# Mutating a minibinder against ribosomal silencing factor RsfS

The starting design is a helical minibinder of 82 residues that lays its first two helices against RsfS, the ribosomal silencing factor from Cyanophyceae. All structures and outcomes here are computed, not measured.

Target sequence: MTYSSNLASRATTSQSVEADSLNLEDPTLQLVQQIVIAADERKGGDIAILEVTEVSTLADYFVLVTGFSRVQVRAIARAIEDQVKETLQCQPRRLEGLQESTWILMDFGDVVVHIQMPQEREFYNLEAFWGHAKRFPPEVFVSAA

Starting binder: NLLKKMRKLKREMKFLASKANGPNPSQLKIIYSLMKKIYAMFERLARELKKQGDEEDEEEVEEMKKKMEKILKMIEERIESQ

In silico complex, binder last:
Amino acid sequence: MTYSSNLASRATTSQSVEADSLNLEDPTLQLVQQIVIAADERKGGDIAILEVTEVSTLADYFVLVTGFSRVQVRAIARAIEDQVKETLQCQPRRLEGLQESTWILMDFGDVVVHIQMPQEREFYNLEAFWGHAKRFPPEVFVSAA
Amino acid sequence: NLLKKMRKLKREMKFLASKANGPNPSQLKIIYSLMKKIYAMFERLARELKKQGDEEDEEEVEEMKKKMEKILKMIEERIESQ
């Protein structure tokens, strides 16, 4: 798979230290990796990975993805489900928002995924509220494979 | 430590409560789901503080739980009325 078409062009500016520190023997980071791969393959926008362990009680990682239509939001969620099931035999503990698909929450326990249309991403502003969390560029999860 | 965890929970409770006035039922259900996770963490925190005999902090956590119960009921009623 040539992941390079969407995210690799960004890797040259910020990736080196973060990629060197990733421990992909950690099952939680393996889960984040598969989520990011699936979201990017479905053209999810503005993929953000926040390590929230020290700043949130809700999870260890948030993965935020923009979908630009309700159809795309749903497709991203389904691609994530399929990917993590195939590669890790994993499924979300809870899914919310699937019927309307303007915001879908996928709760895997230690990882929570938020797939939002642009208006919802701006209004709820989850990134700003947890804005002091450590961030990973999505490229590090693809290049570490 | 438990005091740091309590501060995080209070901060997250206030943030989610400020977002709980949206009209869309699926978005309210997402806020409700997240608030329920925080509530469960307050319950766990209260039990841990009781074991340590920290009555002042336990009392504060119980107050926060009561506030969350009112907020959760309000959100639940909004979801059901839509």

On binder helix 1, E12 hydrogen-bonds to target S56, T57 and W130, while F15 nestles against target L126, F129 and W130. Helix 2 covers target W103, L105 and Y124. Each variant mutates the reference, the best binder so far, and is compared with it.

## S26D

Binder S26, early in helix 2, hydrogen-bonds to target E100. What does aspartate do here?

Prediction: It comes out ahead and becomes the reference. D26 lies against target G97, Q99 and E100 and bonds to the backbone of the latter two. Its carboxylate probably suits the backbone NH groups of this loop.

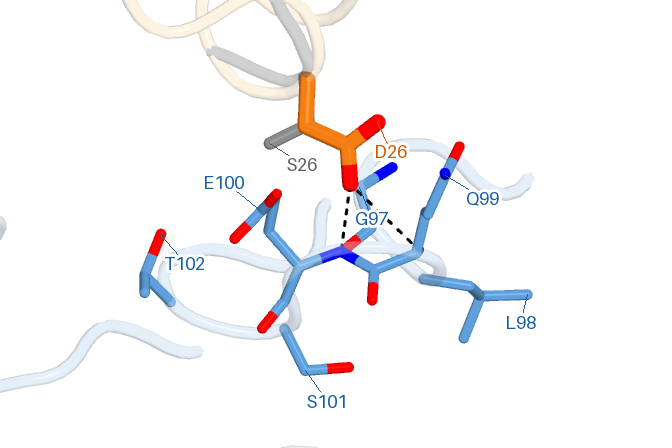
S26D near target G97 to T102, with the old side chain gray, the new one orange and target residues blue. Throughout, dashed lines are the polar contacts of just the one model drawn; some don't hold up in repeat predictions, and the text doesn't count them.

## S33T

Binder S33, on helix 2, grazes target R94 and E96. Does threonine's extra methyl group matter?

Prediction: The score is about level, so serine stays. T33 contacts both residues more fully and hydrogen-bonds to target E96, but binder K37 loses its bond to the target L58 backbone, perhaps offsetting the gain.

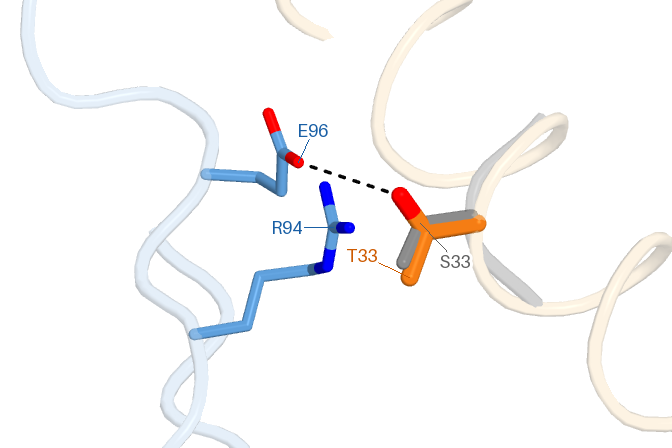
S33T beside target R94 and E96.

## K8N and K37N

Binder K8, on helix 1, rests against target V55 and S56. Binder K37, on helix 2, bonds to the target L58 backbone and forms a salt bridge with target D107. What if both become asparagine?

Prediction: The pair is expected to hurt and is dropped. N8 touches target V55 and bonds to the target E54 backbone, while N37 keeps only faint contacts. The lost salt bridge is a plausible cause, though either mutation could be responsible.

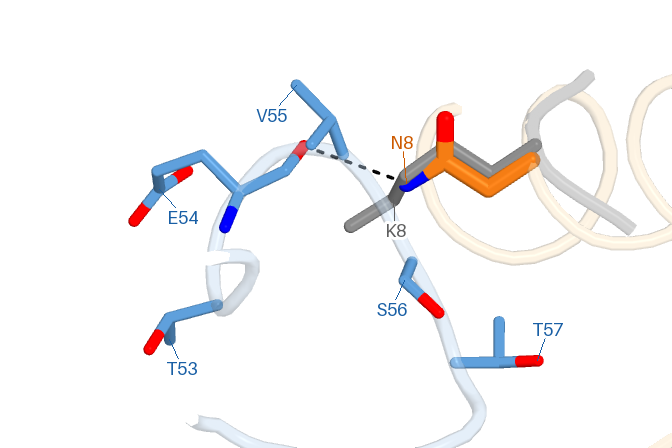
K8N alongside target T53 to T57.

## K8Y

How does the binder fare when K8 alone, next to target V55 and S56, becomes tyrosine?

Prediction: It is inferior by the score, and lysine remains. Y8 leaves those neighbors for target H132, and binder E12 and K37 lose hydrogen bonds to target W130 and L58, respectively. The ring may fit beside this loop less easily than flexible lysine.

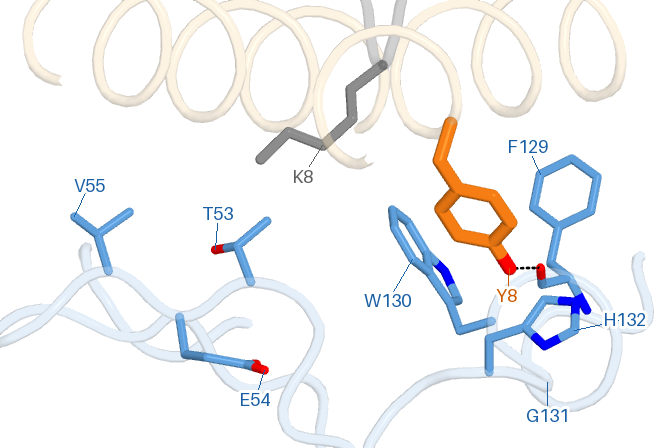
K8Y with target T53 to V55 and F129 to H132.

## I30L

Binder I30, on helix 2, sits against target E96, W103 and L105. What follows from a switch to its isomer, leucine?

Prediction: The variant falls far behind and is discarded. L30 has the same partners, but binder D26 loses contact with target G97 and Q99, including the Q99 backbone bond. Moving the side chain's branch point may alter how the helix sits.

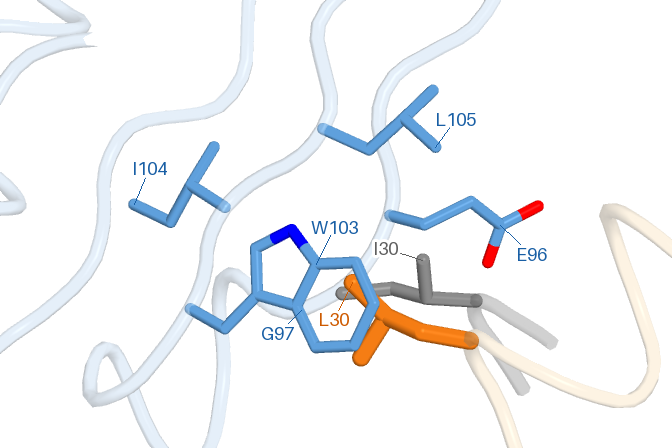
I30L facing target E96, W103 and L105.

## R11Q

Binder R11, on helix 1, leans on target F129 and hydrogen-bonds to its backbone. How does glutamine compare?

Prediction: It is far inferior by the score, so arginine stays. Q11 hardly reaches target F129, binder E12 loses its bonds to target T57, and binder K4 loses its salt bridge to target E54. These wider changes may matter more than the loss of arginine's own contacts.

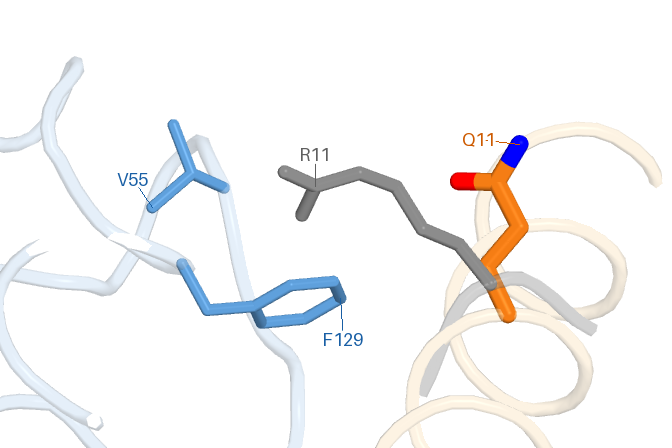
R11Q near target V55 and F129.

## L34F

Binder L34, on helix 2, makes a hydrophobic contact with target L105. What happens with the larger phenylalanine?

Prediction: It comes out behind and is not kept. F34 reaches target L58 and H114 as well as L105, but binder K37 now lies near target R94. Repulsion between those positive charges may outweigh the added packing.

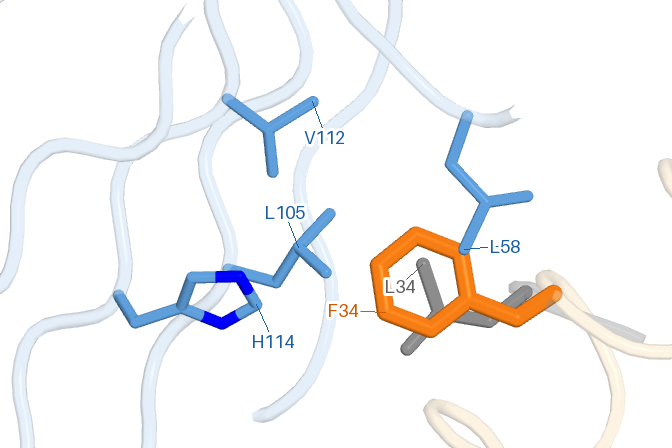
L34F among target L58, L105, V112 and H114.

## Q27Y

Binder Q27, on helix 2, hydrogen-bonds to target T102, E120 and Y124 and lies against target W103. What is the effect of tyrosine?

Prediction: It is expected to hurt greatly, and glutamine is retained. Y27 still bonds to target T102 and E120, but not Y124. Binder E12 also loses its bonds to target T57, and binder K4 its bridge to target E54, suggesting that the long side chain shifts the binder.

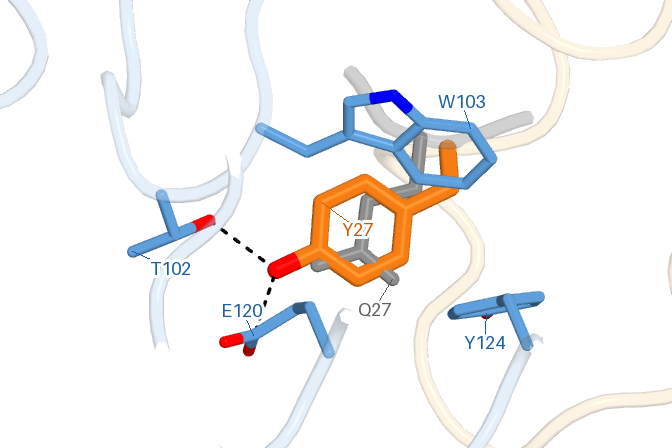
Q27Y amid target T102, W103, E120 and Y124.

## K19F and M41N

Binder K19, on helix 1, bonds to the target F123 backbone and touches target Y124. Binder M41, on helix 2, meets target T57. What do phenylalanine at 19 and asparagine at 41 do together?

Prediction: The variant is superior by the score and becomes the reference, with S26D carried along. F19 rests against target F123 and Y124, and N41 hydrogen-bonds to the target T57 backbone, although binder K4 loses its salt bridge. Aromatic packing and a polar partner for the loop could each contribute, and their effects cannot be separated.

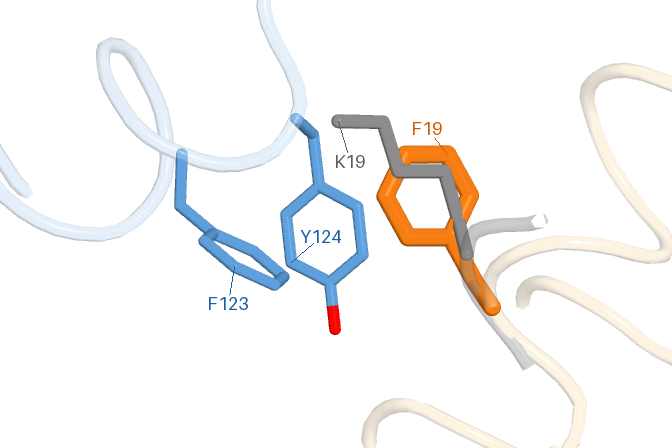
K19F next to target F123 and Y124.

## S33T and K65H

Binder S33 now brushes target R94, E96 and L105, while binder K65, on helix 3, has no lasting target contact. What if they become threonine and histidine, respectively?

Prediction: The pair comes out behind and is set aside. T33 bonds to target E96, H65 stays off the interface, and binder K8 and R11 lose hold of target V55 and F129, respectively. S33T was neutral earlier, which casts suspicion on K65H, but the reference has since changed.

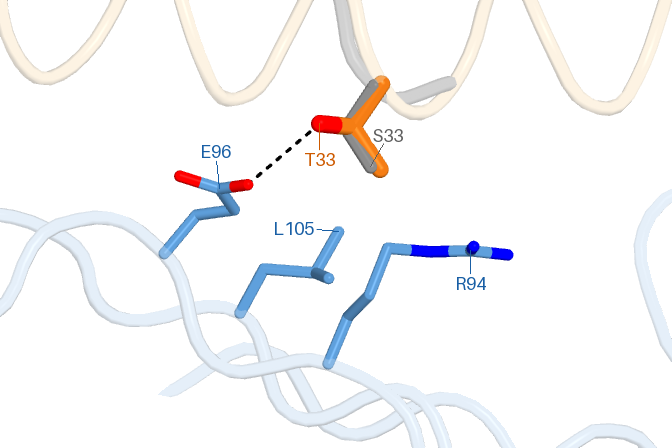
S33T with target R94, E96 and L105.

## P25V

Binder P25, at the start of helix 2, makes no consistent contact with the target. Does valine change anything?

Prediction: The result is roughly a tie, and proline stays. V25 does not engage the target either, which probably explains the tolerance.

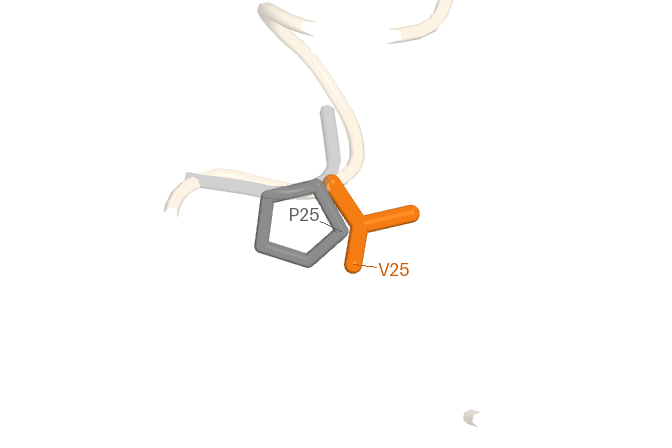
P25V, with no target residue close enough to draw.

## Q27H

What happens when histidine replaces binder Q27, the hydrogen-bond partner of target T102, E120 and Y124?

Prediction: Little difference is expected, so the reference stands. H27 bonds to target T102 and Y124 and touches target W103, while the bond to target E120 becomes a simple contact. Being smaller than tyrosine, histidine may fit this polar site more as glutamine does.

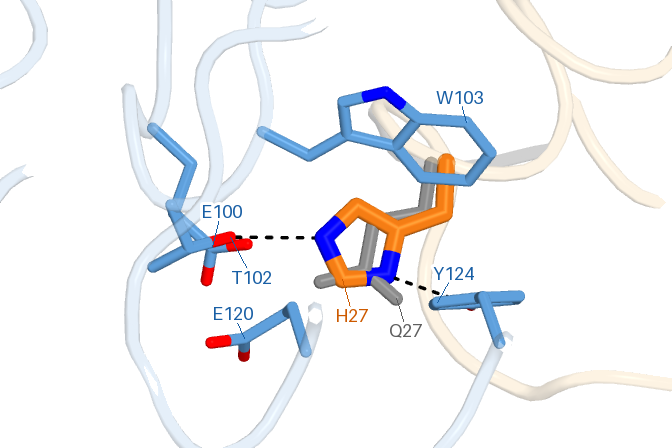
Q27H surrounded by target T102, W103, E120 and Y124.

## R11A and Q27H

Binder R11 holds target F129, and binder Q27 bonds to target T102, E120 and Y124. How does alanine at 11 combine with histidine at 27?

Prediction: The variant scores about the same and is not adopted. H27 behaves as before, A11 only skims target F129, and binder E12 gains contact with that residue. Arginine thus seems dispensable in this reference, despite the earlier result with glutamine.

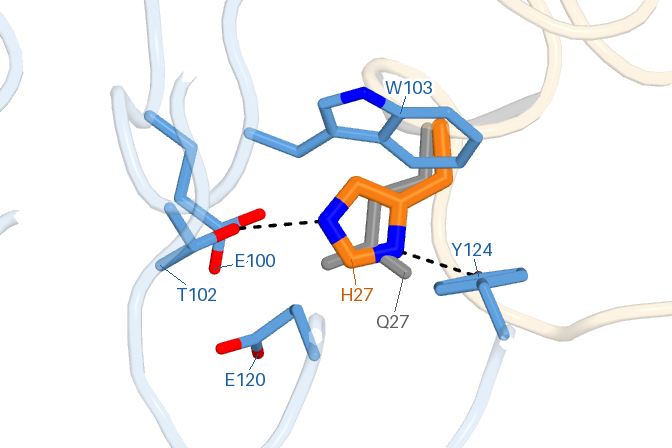
Q27H near target E100, T102, W103, E120 and Y124.

## R11A and F19Y

Binder R11 contacts target F129, and binder F19 lies against target F123 and Y124. What if the first shrinks to alanine and the second becomes tyrosine?

Prediction: The two designs come out about even, and the reference is unchanged. A11 makes scant contact, while Y19 keeps both aromatic partners and bonds to their backbone. Those bonds might compensate for arginine, or both mutations might be neutral.

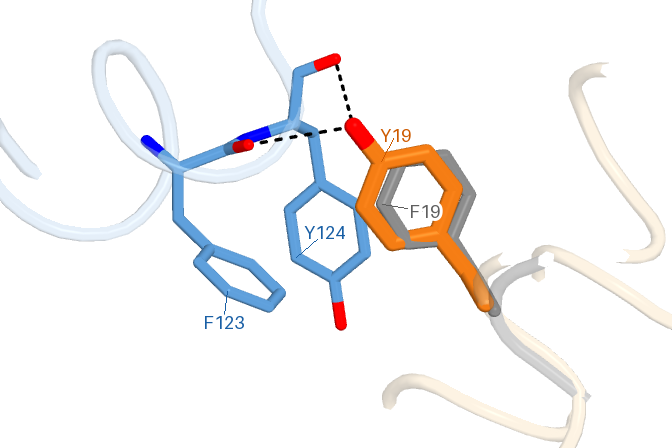
F19Y against target F123 and Y124.

## P25V and I38V

On binder helix 2, P25 has no regular target partner and I38 touches target L58. How does valine at both positions fare?

Prediction: The score hardly moves, and neither mutation is kept. V25 remains unengaged and V38 still reaches target L58, so the smaller hydrophobic side chain appears sufficient.

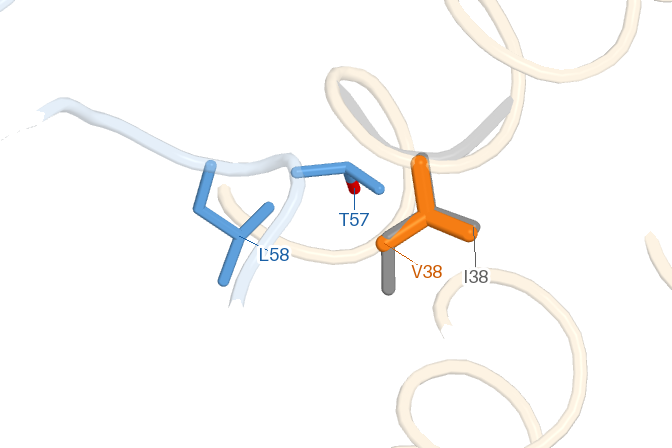
I38V beside target T57 and L58.

## I30V

Binder I30 now contacts target E96, W103, I104 and L105. What comes of trimming it to valine?

Prediction: The mutation is expected to be about neutral, and isoleucine stays. V30 keeps all these partners except target I104. Valine shares isoleucine's branching at the beta carbon, which may be why it is tolerated where leucine is not.

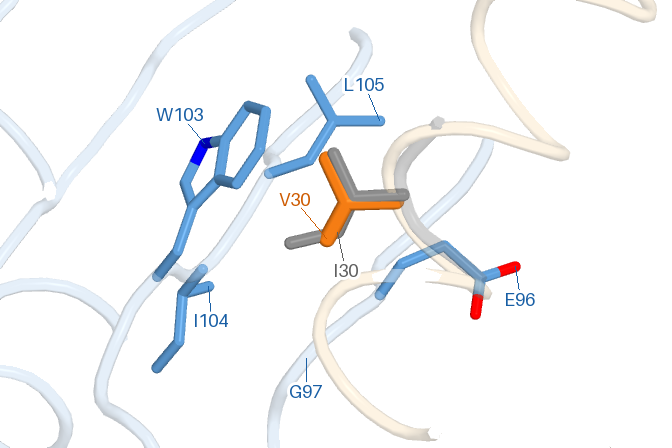
I30V facing target E96 and W103 to L105.

## L9H and K37Y

Binder L9, on helix 1, touches target T57, and binder K37 links the target L58 backbone and target D107. What do histidine at 9 and tyrosine at 37 bring?

Prediction: The variant lands far behind and is dropped. H9 still meets target T57, and Y37 touches target L58 but lacks lysine's hydrogen bond and salt bridge. Binder K8, R11 and D26 also shed contacts. As with K37N, the missing charge is a likely factor, but it is not tested alone.

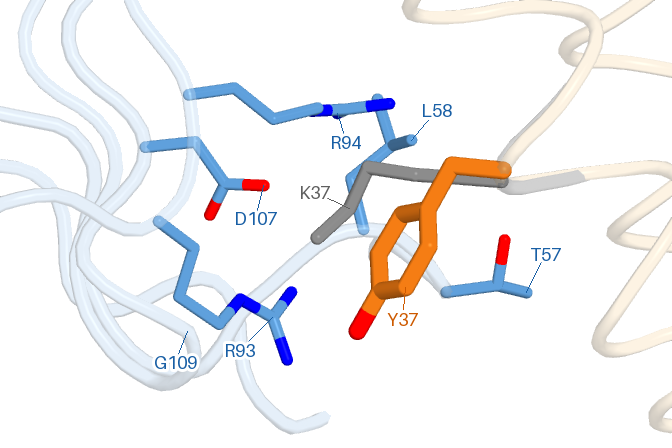
K37Y near target L58, R94 and D107.

## The resulting design

The best design overall carries S26D, K19F and M41N. It is superior to the start by the score, and its interface is predicted with confidence.

Final binder: NLLKKMRKLKREMKFLASFANGPNPDQLKIIYSLMKKIYANFERLARELKKQGDEEDEEEVEEMKKKMEKILKMIEERIESQ

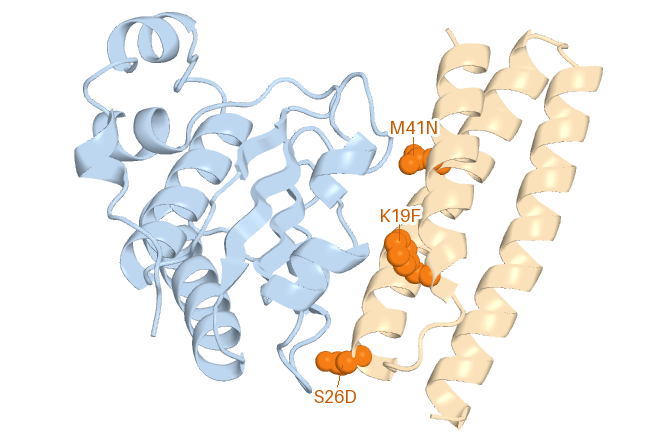
The final complex, with the target pale blue, the binder pale orange and the S26D, K19F and M41N side chains as orange spheres.

## What RsfS wants from a binder

On binder helix 1, the predictions favor aromatic side chains against the target's aromatic patches: F15 at target F129 and W130, and phenylalanine or tyrosine at 19 against target F123 and Y124. Binder E12 supplies hydrogen bonds to target S56, T57 and W130. The roles of E12 and F15 are inferred from contacts alone.

On helix 2, they favor aspartate at 26 for the target's loop backbone, glutamine or histidine at 27, and isoleucine or valine at 30. Aliphatic residues at 31, 34 and 38 cover target W103, L105 and L58. Lysine at 37 pairs with target D107, and asparagine at 41, favored together with binder F19, bonds to the target T57 backbone.

The predictions argue most strongly against the single mutations I30L, Q27Y and R11Q, and also against K8Y, L34F, S33T combined with K65H, and both pairs that replace binder K37. Binder position 25 tolerates valine, and 11 tolerates alanine in the combinations tried. Added contacts alone are a poor guide, since variants that gain them while disturbing existing polar interactions often come out behind in the prediction.